# Antibody side chains at the surface of spermidine acetyltransferase

The target, a spermidine acetyltransferase from Pseudomonadota: MIELRTITRDDWETCIDLKVARHQAHFVASNLYSLAQSRFLPGFRAVGIHHGGRMVGFALYGPDADDGHYWLYRLMIDRRYQGKGHGRAALQRIIASVRRTRRRSDRLMVAYAVDNDVARQLYRDAGFVEQGLAPWGETMACLMLPEPSHRSGTVAGAPGGRAAHGVPA

The starting antibody Fv: VH: EVQLVQSGAEVKKPGSSVKVSCKASGGTFSTHKISWVRQAPGQGLEWMGGIIPGGDFTNYAQKFQGRVTITADESTSTAYMELSSLRSEDTAVYYCARSKKGFLLSLLSWGQGTLVTVSS VL: NFMLTQPHSVSESPGKTVTISCTRSSGDDGGYLFYWYQQRPGSAPTTVIYRSKNRPSGVPDRFSGSIDSSSNSASLTISGLKTEDEADYYCQSSDQDTLYIVFGGGTKLTVL

Predicted structure:
Amino acid sequence: MIELRTITRDDWETCIDLKVARHQAHFVASNLYSLAQSRFLPGFRAVGIHHGGRMVGFALYGPDADDGHYWLYRLMIDRRYQGKGHGRAALQRIIASVRRTRRRSDRLMVAYAVDNDVARQLYRDAGFVEQGLAPWGETMACLMLPEPSHRSGTVAGAPGGRAAHGVPA
Amino acid sequence: EVQLVQSGAEVKKPGSSVKVSCKASGGTFSTHKISWVRQAPGQGLEWMGGIIPGGDFTNYAQKFQGRVTITADESTSTAYMELSSLRSEDTAVYYCARSKKGFLLSLLSWGQGTLVTVSS
Amino acid sequence: NFMLTQPHSVSESPGKTVTISCTRSSGDDGGYLFYWYQQRPGSAPTTVIYRSKNRPSGVPDRFSGSIDSSSNSASLTISGLKTEDEADYYCQSSDQDTLYIVFGGGTKLTVL
């Protein structure tokens, strides 16, 4: 099972040792750089992606100060653990996290290099819709998020019982 | 669209200081790195240092450590570069440049440049 | 600590293709992100390639970037050369340990 855990003083060195394959390095900044940057991104989460008690990847996401939307700035899986569905599972956990915690935003944004076919397919499969090119030349894509449910008055665990249909108190 | 507008050209005497301004418009000022790059006549580009205004984080190239001070004023969206103890070899065009919000080691948008001439 | 090496000059005829190389003297596992800047005489630099391969808005598609991770190098390719492409071109990379920005020495492109 994939879990997202906030990077702490106890595991940040493990995090910076995670590497993508050398041919992928031009798509993603190092985790050392991303952790340093996270200090300057209010409201962003820098998380380790864990499987079976082991950190296998890293992600950086949160509310962008410029447009107010949630952005996924970084998503990487260490080269030793790729090809096992961890990136896809992590992305689903990130989407769920944003749905629970977002304020004032109805979407999650991502950008990726125009020749990064792996990323394009990953995000398309998760329901992201391409929105054209960013000013810096990357492809932008957007996942629309339904509004958060209001307080539920239904029995816990009922099927579809998010009162997902919005039963007010 | 980001625009960076710099202060006008300056003529300075050796031993004095210069302070160049860079006003940013568009986007959030506090989360983007503003870097300063200079170019002496006939020479290449040379990175001097940069600032992330919201985090009050600065870093400087080793060559300029101790002589350059980079600051920012969030209320006016303006970054400043001050170079002290000026010498004739500090005659150059000084540029500010702003990173993309997701990658602070990039220079995506450039100011128009400020010529600083150091002569007696 | 690393250096970026570019050829001092290149030249080619209008309509042809030129490639400008940029080699990083050493690399680390932090990745090799390269940027390219065009500077016409008397003008500020403009960014023509972002993160090795991406073109910012307004840059013609005849400009392209590529990388060769095995040799720690990047290339800027300009096809269909126009006289307006005559400029100095700088590559840039970064030291992810020190967070420094490093420029190559620049390449003067002449369009004959």
């Amino acid at each position: 099972m994939i879990e997202l855990r906030t990077i702490t003083r106890d595991d940040w060195e493990t995090c910076i040792d995670l590497k993508v394959a050398r041919h992928q390095a031009h798509f993603v900044a190092s985790n050392l750089y991303s952790l340093a940057q996270s200090r300057f991104l209010p409201g962003f989460r820098a998380v380790g992606i864990h499987h079976g008690g082991r950190m296998v990847g890293f992600a950086l996401y949160g509310p962008d100060a410029d447009d107010g939307h949630y952005w996924l700035y970084r998503l990487m899986i260490d080269r030793r653990y790729q090809g096992k569905g961890h990136g896809r599972a992590a992305l689903q956990r990130i989407i769920a996290s944003v749905r629970r915690t977002r304020r004032r935003s109805d979407r999650l944004m991502v950008a990726y290099a125009v020749d990064n076919d792996v990323a394009r397919q990953l995000y398309r499969d998760a329901g992201f819709v391409e929105q054209g090119l960013a000013p810096w030349g990357e492809t932008m894509a957007c996942l629309m998020l339904p509004e958060p449910s209001h307080r539920s008055g239904t029995v816990a665990g009922a099927p579809g019982g998010r009162a997902a249909h919005g039963v007010p108190a | 669209e980001v625009q960076l507008v710099q202060s006008g050209a300056e003529v300075k005497k050796p031993g004095s200081s210069v302070k160049v301004s860079c006003k940013a418009s568009g986007g959030t000022f506090s989360t983007h790195k503003i870097s300063w790059v200079r170019q002496a006549p006939g020479q290449g580009l040379e990175w001097m240092g940069g600032i992330i205004p919201g985090g009050d984080f600065t870093n400087y190239a080793q060559k300029f450590q101790g002589r350059v001070t980079i600051t920012a004023d969030e209320s006016t969206s303006t970054a400043y570069m001050e170079l002290s103890s000026l010498r004739s070899e500090d005659t150059a065009v000084y540029y500010c440049a702003r990173s993309k919000k997701g990658f602070l080691l990039s220079l995506l948008s450039w100011g128009q440049g400020t010529l600083v001439t150091v002569s007696s | 600590n690393f250096m970026l090496t570019q050829p001092h000059s290149v030249s080619e005829s209008p309509g042809k293709t030129v490639t400008i190389s940029c080699t990083r003297s050493s690399g680390d596992d932090g990745g090799y992100l390269f940027y390219w800047y065009q500077q016409r005489p008397g003008s500020a630099p403009t960014t023509v390639i972002y993160r090795s391969k991406n073109r910012p808005s307004g840059v013609p598609d005849r400009f392209s970037g590529s990388i060769d991770s095995s040799s720690n190098s990047a290339s800027l390719t300009i096809s269909g050369l126009k006289t307006e492409d005559e400029a100095d071109y700088y590559c840039q990379s970064s030291d992810q340990d020190t967070l420094y920005i490093v420029f190559g020495g620049g390449t003067k492109l002449t369009v004959l």

The site includes a helical stretch bearing H26, Y33 and F40, an acidic patch from D64 to D67, and a loop around W136. Antibody residues are marked HC (heavy chain) or LC (light chain) and numbered sequentially along each chain; unmarked residues belong to the target.

All structures and binding effects here come from computation, not measurement. Each trial mutates the parent, the best design so far, and is compared with it.

## The helical face from S30 to F40

What does HC G54Y do in CDR-H2? It is predicted to stabilize the complex and is carried forward. Glycine makes no lasting contact, whereas tyrosine rests against F40 and P42. Its ring probably extends the hydrophobic cluster that HC I52 and HC F57 form around F40.

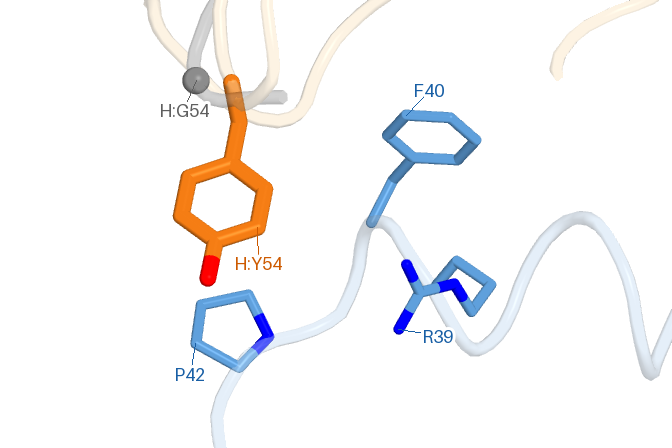
HC G54Y beside R39, F40 and P42, with the old side chain gray, the new one orange and target residues blue. In every panel, a dashed line is a polar contact in that particular model; the text counts only contacts that most of the models share.

How does HC Y54W compare? Predicted affinity falls sharply, so tyrosine stays. The variant cannot be placed reliably on the target, leaving the cause uncertain. The larger indole may not fit where tyrosine meets F40 and P42.

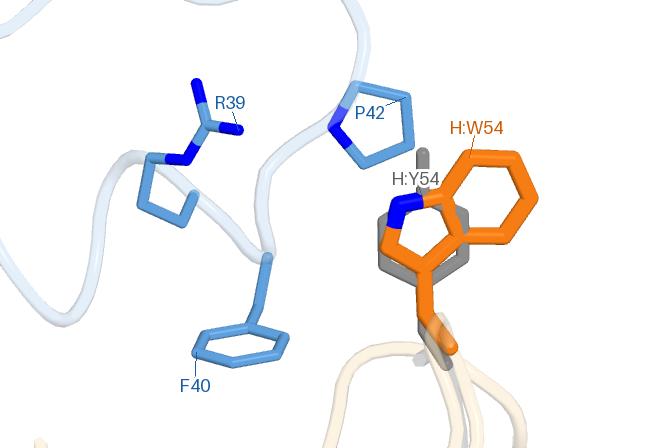
HC Y54W with R39, F40 and P42.

What follows from LC Q96H in CDR-L3? It is computed to be strongly unfavorable, and no dependable binding geometry emerges. The parent's glutamine lies against A29 and Y33 and hydrogen-bonds to both the backbone and side chain of S30. A shorter, stiffer histidine may be unable to reproduce those bonds.

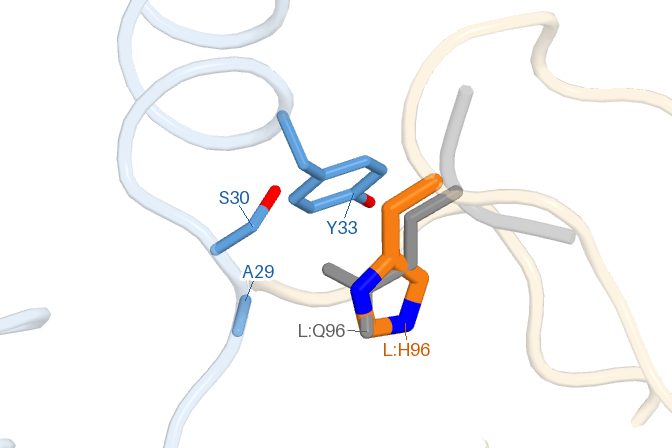
LC Q96H with A29, S30 and Y33.

What happens when LC D29G is paired with LC D97L? The variant is predicted to bind more weakly. Before and after, LC position 29 in CDR-L1 has no stable contact, and LC position 97 in CDR-L3 only grazes L32. LC Q96 loses its contact with A29, which suggests an indirect effect, but neither mutation can be singled out.

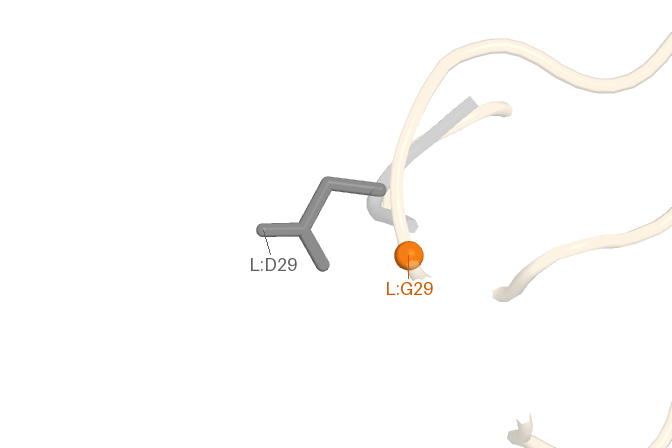
LC D29G, with the parent laid onto the new pose and no target residue near enough to draw.

How does LC L99F fare in CDR-L3? Predicted affinity rises, and this variant becomes the parent. Leucine contacts Y33 alone, while phenylalanine also reaches A36. The broader ring plausibly covers more of the helix's nonpolar face.

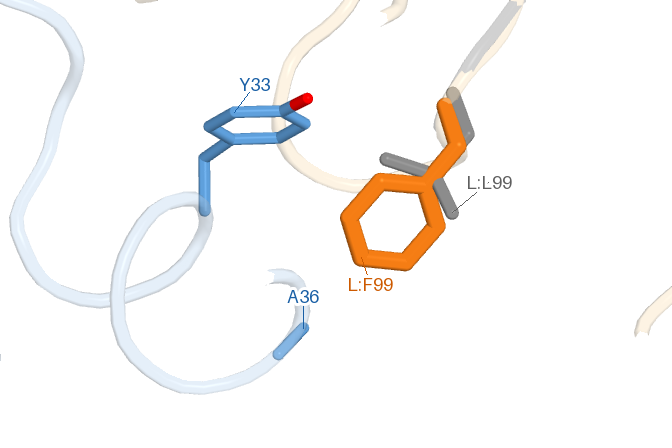
LC L99F with Y33 and A36.

## Around H26, P42 and the acidic patch

What do LC L33W and LC S52Y do together? Predicted affinity is essentially unchanged, and the parent stays. In CDR-L1, tryptophan keeps leucine's contact with H26, adds V28 and A29, and hydrogen-bonds to the A25 backbone. In CDR-L2, tyrosine replaces an unengaged serine and hydrogen-bonds to H26 and D115. Losses may offset these gains: LC Y50 leaves E138, and LC N54 loses its hydrogen bond to the V114 backbone.

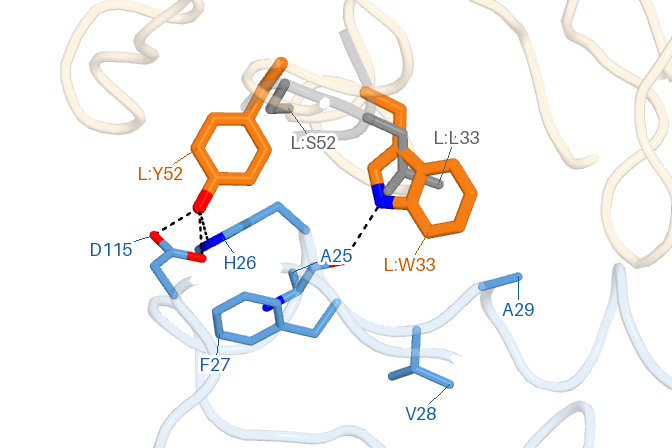
LC L33W and LC S52Y with A25 through A29 and D115.

What is the effect of HC Y54K? It is predicted to destabilize the complex. Lysine still reaches F40 and P42, but HC T31 loses contact with P42. A flexible, charged chain probably matches this nonpolar patch less well than tyrosine's flat ring.

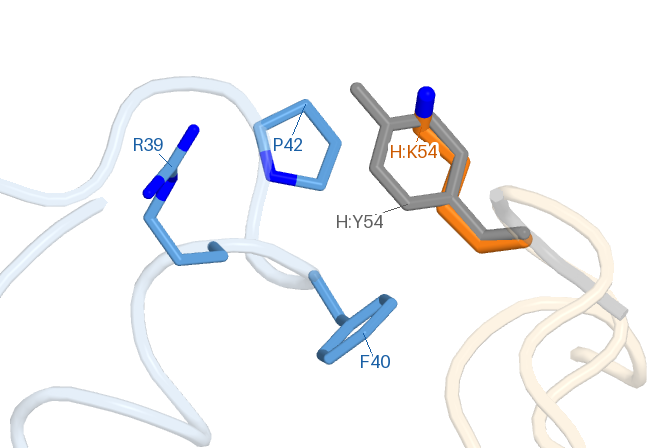
HC Y54K with R39, F40 and P42.

How does the complex respond to HC T28S with LC D97S? The pair is computed to be favorable, and both are kept. In CDR-H1, serine preserves threonine's packing against A65 and D66 and its backbone hydrogen bond to D66, but loses the side-chain bond. LC S97 skims L32, as aspartate does. These contacts neither explain the gain nor show which mutation supplies it.

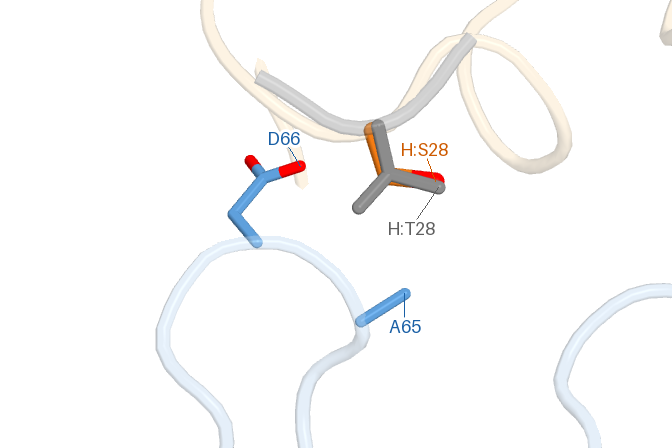
HC T28S with A65 and D66.

What about HC G27R together with HC L104D? The variant is predicted to bind far more weakly and has no reliable modelled placement. In the parent, HC G27 in CDR-H1 brushes D66, while HC L104 in CDR-H3 lies against Q37 and hydrogen-bonds through its backbone to Y33. Burying a charge in place of that leucine could be costly, though the arginine may also contribute.

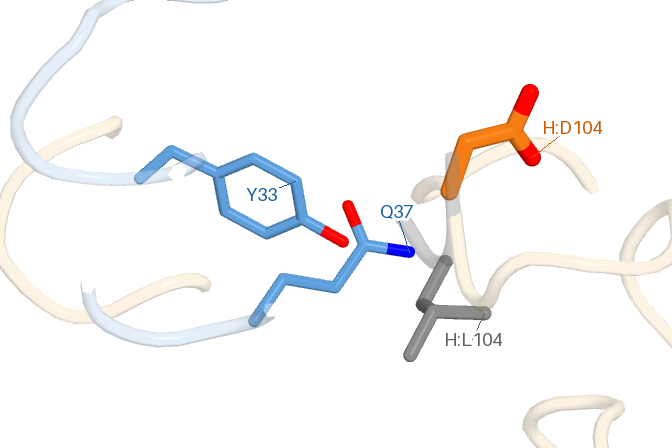
HC L104D with Y33 and Q37, the variant laid onto the parent's pose.

What comes of combining HC S28H and HC K101Y? Predicted affinity falls. Histidine keeps the A65 contact and the backbone bond to D66, but neither it nor HC H32 now packs against D66. In CDR-H3, tyrosine retains W136 and meets G160 and R162, giving up lysine's contacts with D66 and W71 and its salt bridges to D64 and D67. Lost charge pairing is a plausible cause, despite a salt bridge gained between LC R51 and E138, but the two mutations' effects are not separated.

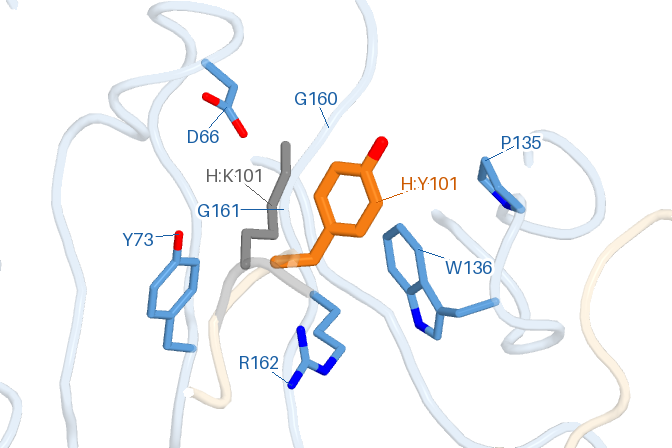
HC K101Y with D66, Y73, W136, G160 and R162.

Where do HC K100A and LC L33F lead? Together they are predicted to stabilize the complex, and both enter the parent. Alanine in CDR-H3 touches W136 as lysine does, while phenylalanine extends leucine's H26 contact to F27, V28 and A29. Elsewhere, HC K101 gains Y73 and LC R51 pairs with E138, while LC N54 loses its V114 bond and LC S57 its packing against P135. Broader aromatic packing, removal of an unpaired charge, or both could account for the gain.

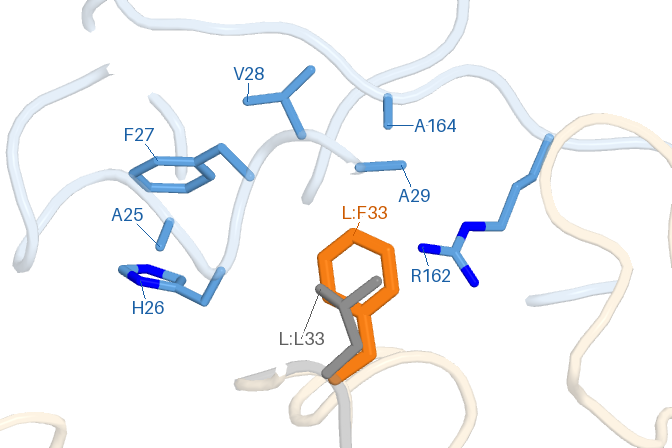
LC L33F with A25 through A29, R162 and A164.

What does HC K101F do on its own? It is computed to be unfavorable. Phenylalanine still touches D64 and Y73, but loses W71, W136 and the salt bridges to D64, D66 and D67. This suggests that the patch prefers lysine, whose hydrocarbon stem can lie along aromatic rings while its charged tip meets the aspartates.

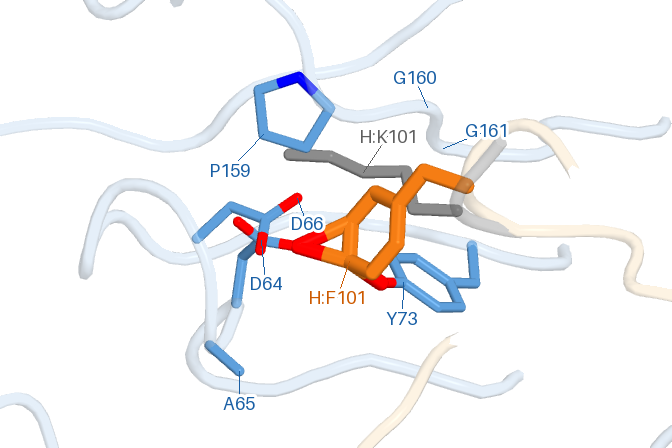
HC K101F with D64 through D66, Y73 and P159 through G161.

## The W136 loop and the interface rim

How does the framework mutation LC Y50N affect binding? It is computed to be roughly neutral and is not kept. Tyrosine's packing against W136 gives way to a hydrogen bond from asparagine to that residue's backbone, and HC K101 loses its D67 salt bridge. The gain and losses may cancel.

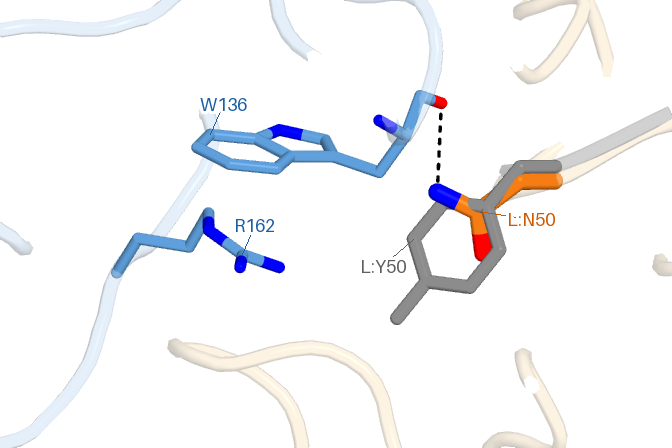
LC Y50N with W136 and R162.

What happens with HC A100P? Predicted affinity holds about level, so alanine stays. Proline keeps the W136 contact, suggesting that the loop tolerates its rigid backbone. HC L108 gains P135, LC Y50 gains E138 and LC N54 recovers its V114 bond, without evident benefit.

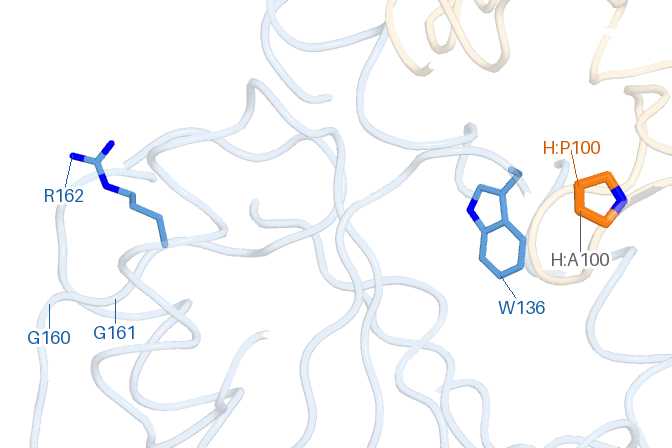
HC A100P with W136 and G160 through R162.

How does LC S97A fare? The variant is predicted to bind about as tightly as the parent, which is retained. Both residues only graze L32, so the serine hydroxyl appears dispensable.

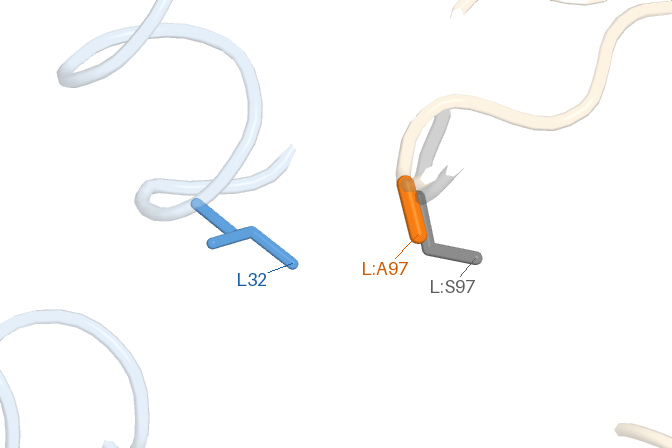
LC S97A with L32.

What results from LC R55A in CDR-L2? The computed stability of the complex hardly moves, and arginine stays. Either residue makes only glancing contact with W136 and G137, which may explain the indifference. Elsewhere, LC S57 regains its packing against P135 and LC N72 loses a hydrogen bond to R22.

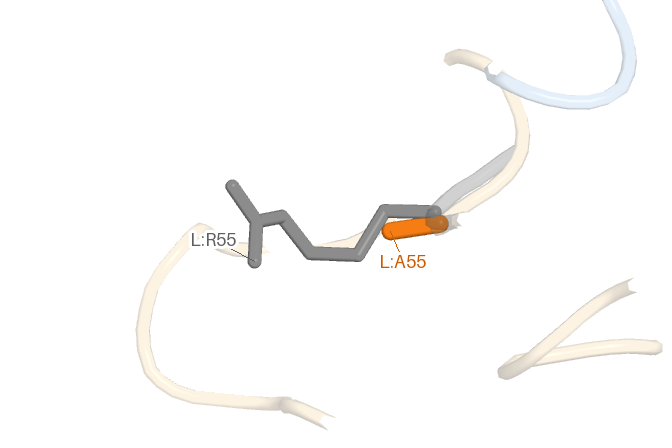
LC R55A, with no target residue near enough to draw.

## The whole interface

The best design overall carries HC T28S, HC G54Y, HC K100A, LC L33F, LC D97S and LC L99F. It is predicted to bind far more tightly than the start, and its interface is modelled with confidence.

Its sequence: VH: EVQLVQSGAEVKKPGSSVKVSCKASGGSFSTHKISWVRQAPGQGLEWMGGIIPYGDFTNYAQKFQGRVTITADESTSTAYMELSSLRSEDTAVYYCARSAKGFLLSLLSWGQGTLVTVSS VL: NFMLTQPHSVSESPGKTVTISCTRSSGDDGGYFFYWYQQRPGSAPTTVIYRSKNRPSGVPDRFSGSIDSSSNSASLTISGLKTEDEADYYCQSSDQSTFYIVFGGGTKLTVL

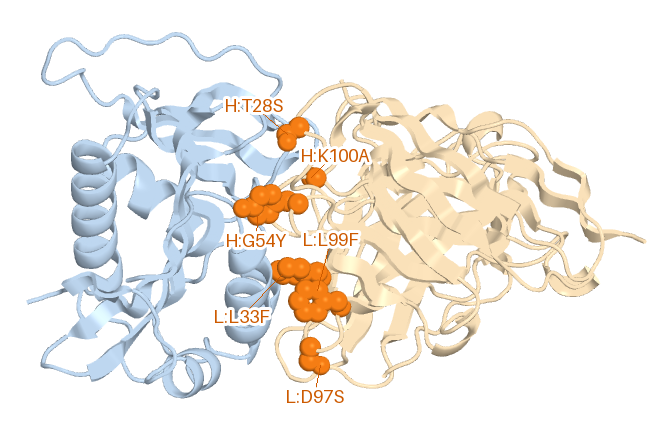
The final complex, with the target pale blue, the binder pale orange and side chains that differ from the start as orange spheres.

Along the target's helical stretch, the predictions favor aromatic rings of suitable size: HC Y54 against F40 and P42, and LC F99 against Y33 and A36. LC F33 covers H26 through A29, though its predicted benefit is seen only alongside HC A100. The polar sites favor matched partners, with LC Q96 hydrogen-bonding to S30 and HC K101 bringing positive charge to the aspartates. HC position 100 and LC positions 50, 55 and 97 allow some variation.

The predictions argue against tryptophan or lysine at HC position 54, histidine at LC position 96 and aromatic replacements for HC K101. Less certainly, since the evidence comes from a paired mutation, they favor keeping HC L104 nonpolar where it meets Q37.